Target, a KfrA N-terminal DNA-binding domain-containing protein from Methylobacteriaceae: MRLNPDLRTKQPESRAMTTVATASRYARRLVEVEARTTGQPVKEVAKHVAARLRQPYGSIWGLLFRAPKTVSAELLVALQEAVERQVRLEIQALENELLAVRLGALRRDDRALEEIEAGIAGLKARLAASQEVAR

Starting nanobody: QVQLQESGGGLVQAGGSLRLSCAASGTTYRFYGSGWYRQAPGKQREWVAGITFDGEAYYADFVKGRFTISRDNAKNTVFLQMNSLKPEDTAVYYCNRRRIISKDGVEPWGKGTQVTVSS

Here is the predicted structure of the unmutated complex.
Amino acid sequence: MRLNPDLRTKQPESRAMTTVATASRYARRLVEVEARTTGQPVKEVAKHVAARLRQPYGSIWGLLFRAPKTVSAELLVALQEAVERQVRLEIQALENELLAVRLGALRRDDRALEEIEAGIAGLKARLAASQEVAR
Amino acid sequence: QVQLQESGGGLVQAGGSLRLSCAASGTTYRFYGSGWYRQAPGKQREWVAGITFDGEAYYADFVKGRFTISRDNAKNTVFLQMNSLKPEDTAVYYCNRRRIISKDGVEPWGKGTQVTVSS
């Protein structure tokens, strides 16, 4: 059974909106995590993220607070790679903290240990989902 | 459960230096983000410097080049080295810490440490 050919005209528009939504989600993730952990204002973090990605500040700001119609492939790839790098560092830090608890270097109760383990699992799931989008 | 105490403030002449410390006690963590803030009388608390959990440092434009944030994990202490101090740097300075996995929560502020820079 074939669908009406006229329905094909919406695929490019729907793909563009999904791509922009993905880029916005990545930019928000990068900015929100760094702002949370350093206490920086969001505006300062957006500047640092843009510089790190070699992208204009306005491009990052737009993804955070505007609704751009498109996003360049170069920006999307840079954002995805940055998110993956950030998540891998977070996993490594949590695994190192877990090891320190197990070796007795940090005193933690069982609830704190469960929180660390759940955090690692959640971050690994996020990494897997990000890699699916890159395909 | 983390208790933070700022120290190292004092009176100093313009052009001088101070090293602020933010010591943690109680239940502590090895991997955290941290920041320094300041508040002058009648003004809002403003961000000064921050350091990520993986050690990357960032600075507000007004202090870049004069201040250095650093961390000594063995001492559970974050430092702010403040050089070339100006009278406009006079304020109470506060620190904080944030875990990677913490939910958004109340950021506890300590008593701070007074920095006074005279002309």

The site comprised helical target residues, including Glu34, Arg36–Thr38, His48, Arg52, Leu89–Glu97 and Glu115, together with loop residues such as Gly39–Pro41 and Leu106. The nanobody met it with all three complementarity-determining regions (CDRs) and framework Trp47. Numbering runs sequentially along each chain. All structures, and all gains, losses and ties in binding, were computed rather than measured.

The first mutant carried arginine in place of CDR2 Tyr58 and was predicted to improve binding. Tyrosine had packed against target Glu34, Gln40 and His48 and hydrogen-bonded to Arg52. Arginine still lay against Gln40 and His48 and formed a salt bridge with Glu34, which apparently outweighed the nearby positive charge of Arg52. This mutant became the current lead.

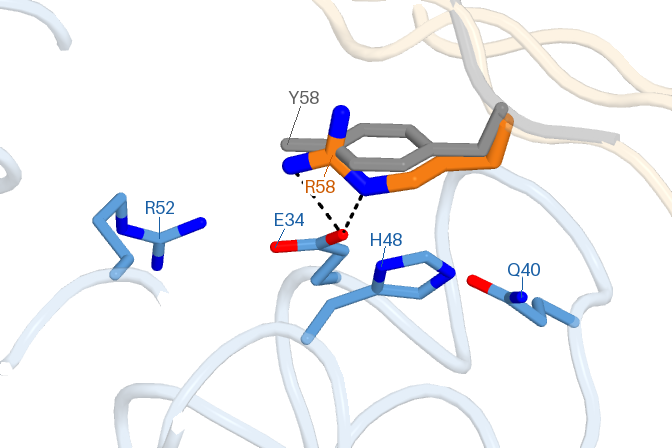
Arginine in place of Tyr58 beside target Glu34, Gln40, His48 and Arg52, with the old side chain gray, the new one orange and target residues blue. Dashes in these pictures mark polar contacts in a single prediction; the text goes by what most predictions agree on, which may be fewer bonds.

Methionine in place of CDR1 Gly33, with leucine in place of CDR3 Ile101, underperformed the current lead in silico. Methionine packed against target Thr37, but neighboring binder Ser34 lost its backbone hydrogen bond to that residue. Leucine retained target Leu94 while giving up Glu115 and Ile116. Either mutation could have been responsible.

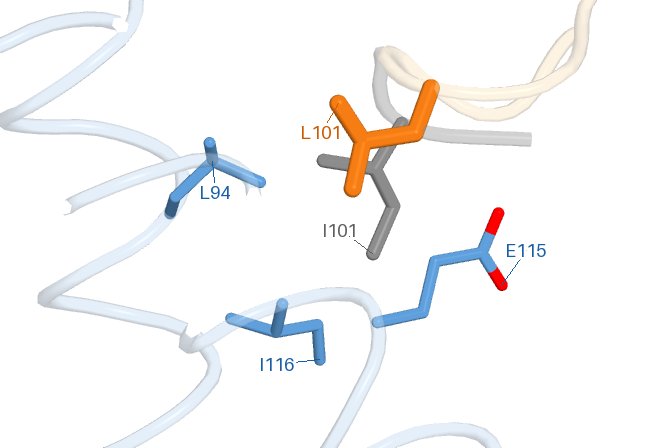
Leucine in place of Ile101, with target Leu94, Glu115 and Ile116.

Tyrosine in place of CDR1 Phe31 and proline in place of CDR2 Ile51 were together predicted to be deleterious. Phenylalanine had rested on target Ala93 and Asn96, whereas neither new residue held a stable contact. The nanobody shifted, losing the backbone bond to target Thr37 and packing at Thr38 and Gly39.

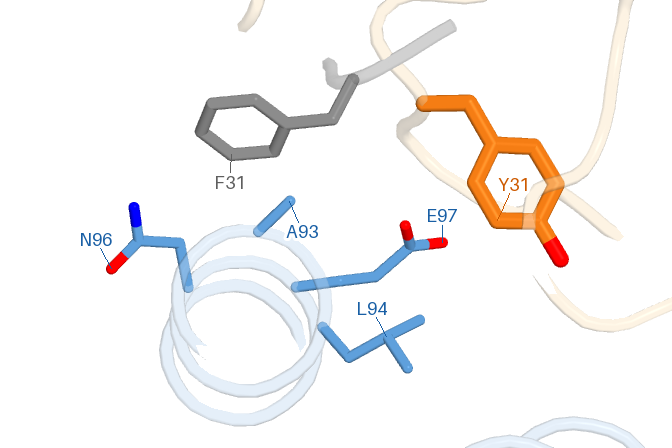
Tyrosine in place of Phe31, with target Ala93, Leu94, Asn96 and Glu97.

Arginine in place of CDR1 Thr28, with phenylalanine in place of Ile51, was predicted to be neutral. Arginine found no lasting partner, while Phe51 made a backbone hydrogen bond with target Thr38. Binder Tyr32 engaged target Ala93 as binder Phe31 left it, so gains and losses may have canceled. Neither mutation was kept.

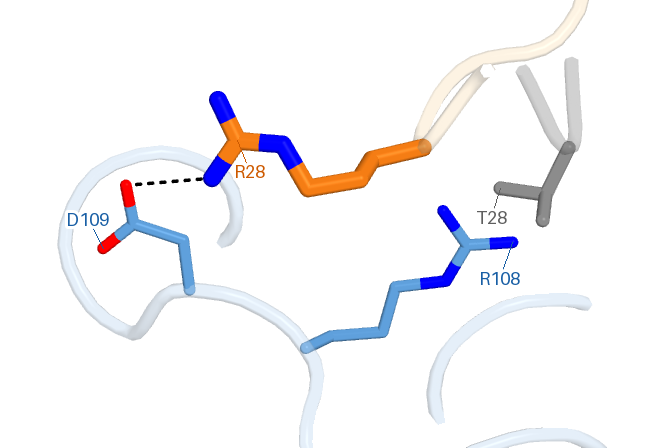
Arginine in place of Thr28, with target Arg108 and Asp109 and the old binder superposed on the new pose.

A mutant with tyrosine in place of Arg58 and lysine in place of CDR3 Ile100 was expected to be a far weaker binder. It could not be placed reliably on the target. Isoleucine had packed against target Glu90, and because Tyr58 was tolerated in the starting design, the lysine probably contributed.

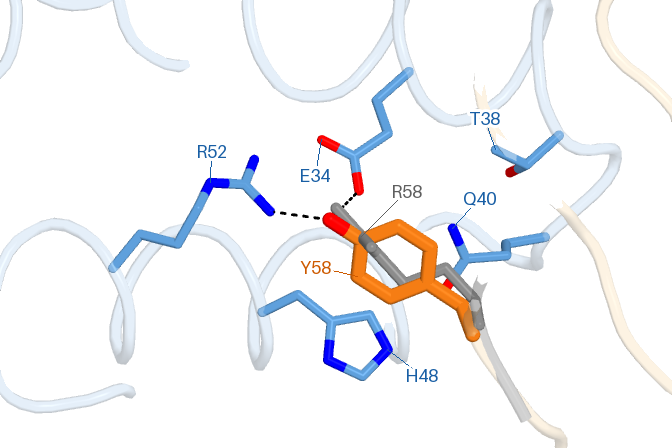
Tyrosine in place of Arg58, with target Glu34, Thr38, Gln40, His48 and Arg52.

Threonine in place of Arg58 was predicted to impair binding. This short, uncharged side chain touched only target His48, forfeiting both the Glu34 salt bridge and the packing against Gln40.

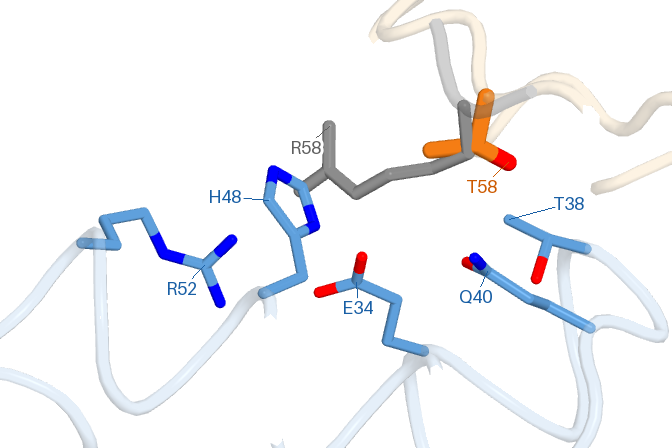
Threonine in place of Arg58, with target Glu34, Thr38, Gln40, His48 and Arg52.

Asparagine in place of CDR2 Gly50, with proline in place of Ile101, underperformed severely in silico. The binding mode became uncertain. Asparagine might have crowded target Thr38, which glycine only grazed, or proline might have distorted CDR3 where it met target Leu94, Glu115 and Ile116.

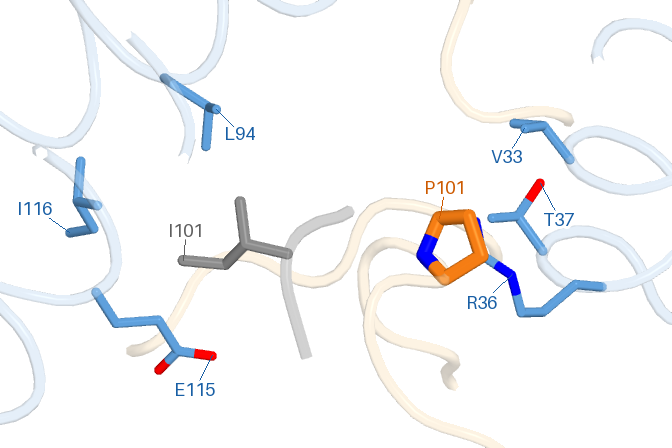
Proline in place of Ile101, superposed on the earlier pose, with target Arg36, Thr37, Leu94, Glu115 and Ile116.

Methionine in place of Phe31 and tryptophan in place of Arg58 were jointly predicted to be strongly deleterious. No trustworthy complex emerged. Tryptophan cannot form a salt bridge with target Glu34, but its effect could not be separated from that of replacing the ring on target Ala93.

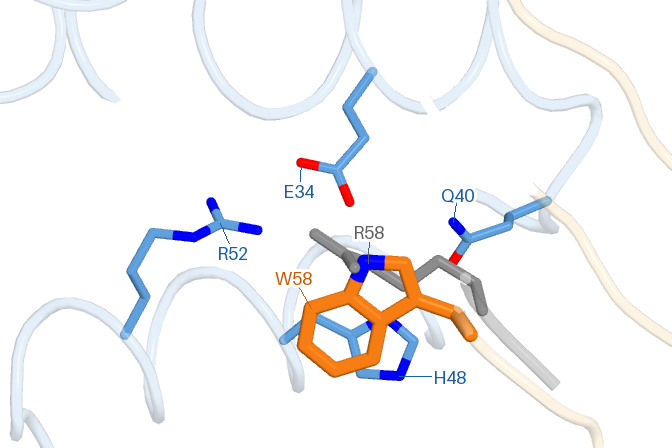
Tryptophan in place of Arg58, with target Glu34, Gln40, His48 and Arg52.

With lysine in place of Arg58, the nanobody was expected to be a weaker binder. Lysine preserved the salt bridge to target Glu34 and remained near Arg52, but no longer packed against Gln40 or His48. Charge alone thus seemed insufficient, with arginine's broad, flat guanidinium group probably supplying useful contact surface.

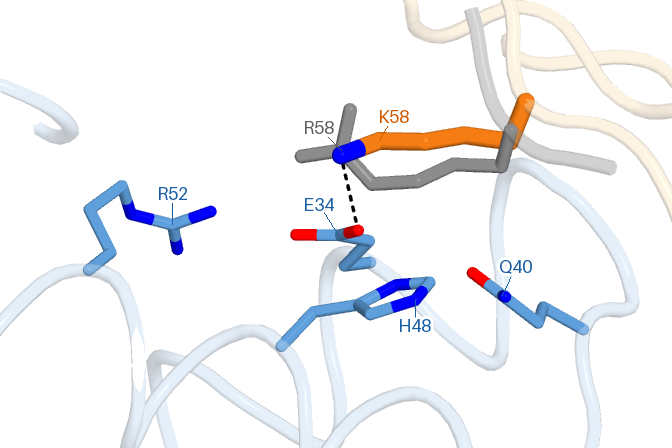
Lysine in place of Arg58, with target Glu34, Gln40, His48 and Arg52.

Leucine in place of Gly33, combined with lysine in place of Arg58, was predicted to impair binding greatly. No dependable placement was found. Since lysine alone had left the nanobody docked, leucine probably caused the further damage, perhaps by crowding target Thr37.

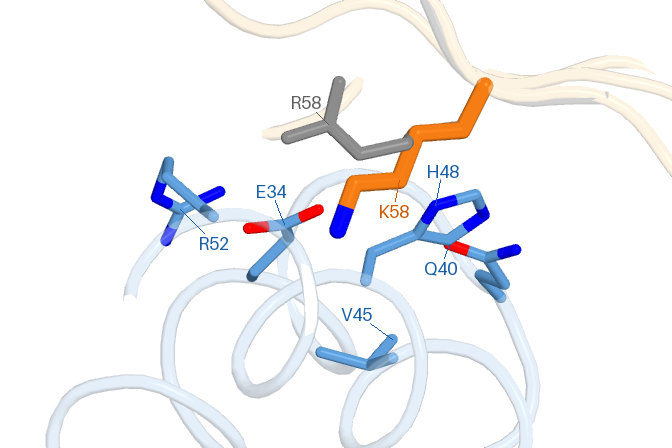
Lysine in place of Arg58, superposed on the earlier pose, with target Glu34, Gln40, Val45, His48 and Arg52.

Arginine in place of CDR3 Lys103 performed on a par with the current lead in silico. The charge was conserved, and neither side chain engaged the target persistently. Lysine was retained.

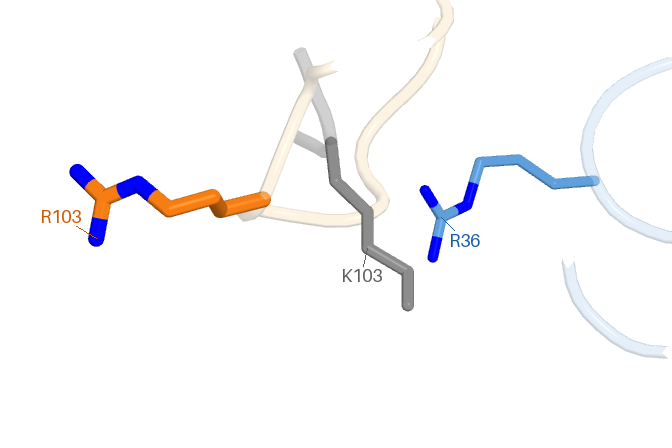
Arginine in place of Lys103, with target Arg36.

Leucine in place of CDR1 Arg30, with asparagine in place of CDR2 Asp54, outperformed the current lead in silico. Arginine had only brushed target Glu97, whereas leucine made a hydrophobic contact with Leu106. Position 54 stayed marginal to target Leu89, and binder Ser102 gained a backbone hydrogen bond to target Arg36. The leucine offered a plausible explanation but was not tested alone. Both mutations joined Arg58 in the current lead.

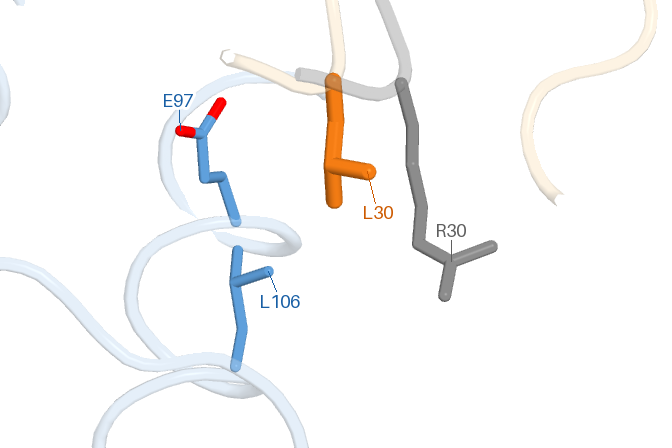
Leucine in place of Arg30, with target Glu97 and Leu106.

Serine in place of CDR3 Arg99 was predicted to be deleterious. The salt bridge to target Glu115 disappeared, and a backbone hydrogen bond to Arg36 apparently did not compensate.

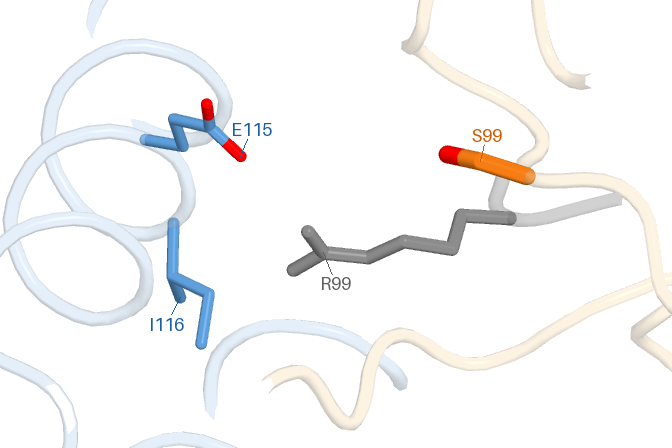
Serine in place of Arg99, with target Glu115 and Ile116.

Lysine in place of Ile101 was expected to give a weaker binder. Isoleucine had nestled against target Leu94, Glu115 and Ile116. Lysine held none of these, suggesting that the patch favored nonpolar packing despite its glutamate. Binder Ser102 also lost its bond to target Arg36.

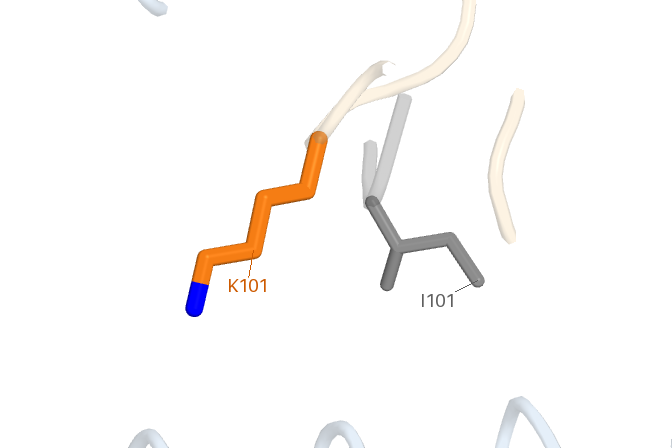
Lysine in place of Ile101, with the old binder superposed on the new pose.

Valine in place of Phe31 was predicted to improve binding greatly. Phenylalanine had covered target Ala93, Asn96 and Glu97, while valine exchanged Asn96 for hydrophobic Leu94. A compact, branched side chain may have fitted this helix face more closely, even though binder Ile101 lost contact with target Ile116. Valine was carried into the current lead.

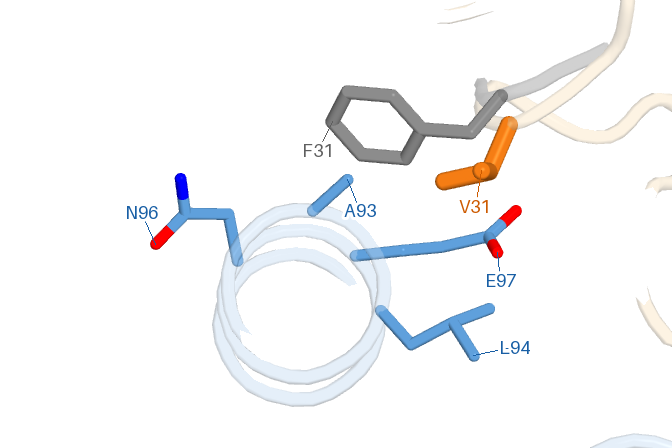
Valine in place of Phe31, with target Ala93, Leu94, Asn96 and Glu97.

Lysine in place of CDR1 Tyr29 underperformed by a wide margin in silico. Tyrosine had only skimmed target Glu97 and Arg108, and lysine only skimmed Glu115, which hardly explained so large an effect. Binder Thr28 lost its backbone hydrogen bond to target Arg108, so the ring may have supported the shape of CDR1.

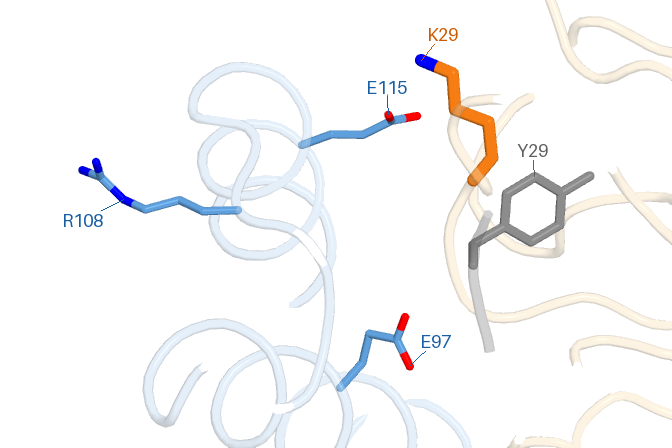
Lysine in place of Tyr29, with target Glu97, Arg108 and Glu115.

Alanine in place of CDR2 Phe53 was predicted to be highly deleterious. The ring had spanned target Leu89, Glu90 and Ala93, a surface that a methyl group was presumably too small to reach. Binder Ile100 also disengaged from target Leu94.

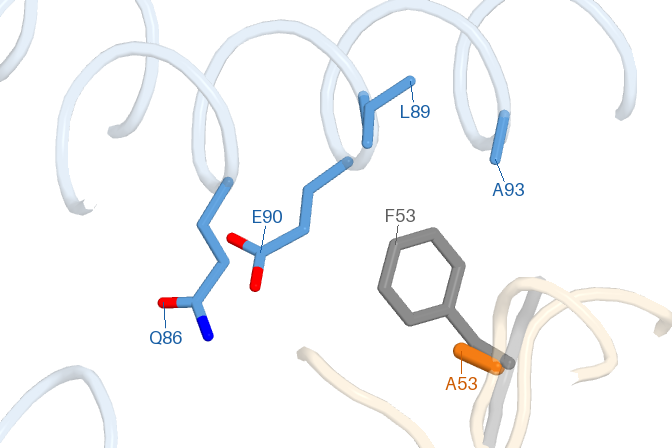
Alanine in place of Phe53, with target Gln86, Leu89, Glu90 and Ala93.

Methionine in place of Val31 was predicted to impair binding. It retained target Ala93 and Leu94 but traded Glu97 for Glu90, and binder Ile100 lost its contact with Leu94. Reaching Leu94 therefore seemed insufficient without valine's compact shape.

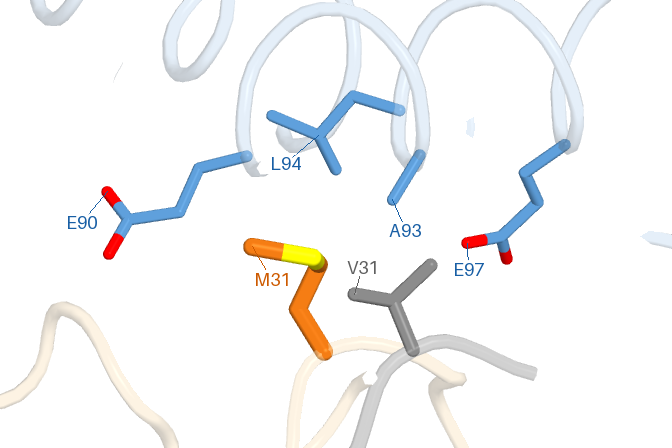
Methionine in place of Val31, with target Glu90, Ala93, Leu94 and Glu97.

The best design overall combined Leu30, Val31, Asn54 and Arg58. It had a confidently modelled interface and was expected to be a far stronger binder than the starting nanobody.

Final sequence: QVQLQESGGGLVQAGGSLRLSCAASGTTYLVYGSGWYRQAPGKQREWVAGITFNGEARYADFVKGRFTISRDNAKNTVFLQMNSLKPEDTAVYYCNRRRIISKDGVEPWGKGTQVTVSS

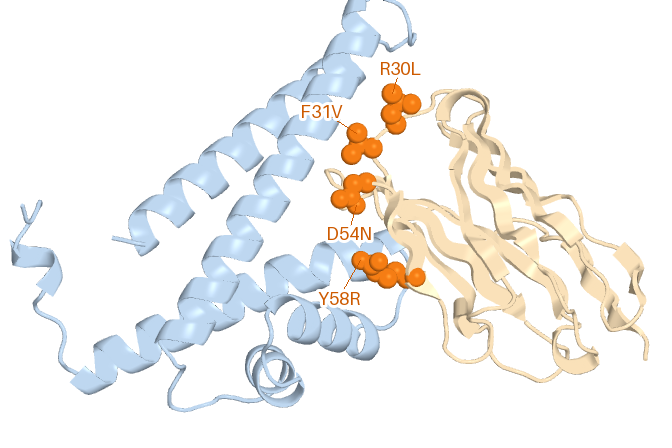
The final complex, with the target pale blue, the binder pale orange and side chains differing from the start as orange spheres.

The predictions favored nonpolar side chains along the target's Leu89–Glu97 helix face: compact valine at binder position 31, an aromatic ring at 53 and isoleucine at 101, with Ile100 packed alongside. They also favored two binder arginines, Arg58 to pair with target Glu34 while lying against Gln40 and His48, and Arg99 to pair with target Glu115. Binder Leu30 against target Leu106 was supported only in combination with Asn54. Backbone hydrogen bonds to target Arg36, Thr37 and Arg108 completed the modelled interface, along with binder Trp47 against target Gly39–Pro41.

The predictions disfavored shrinking binder Phe53, replacing either arginine, enlarging Val31 and placing lysine at 29 or 101. Larger residues at binder Gly33 or Gly50, proline at 51 or 101 and lysine at 100 also fared poorly, although each was examined only alongside another mutation.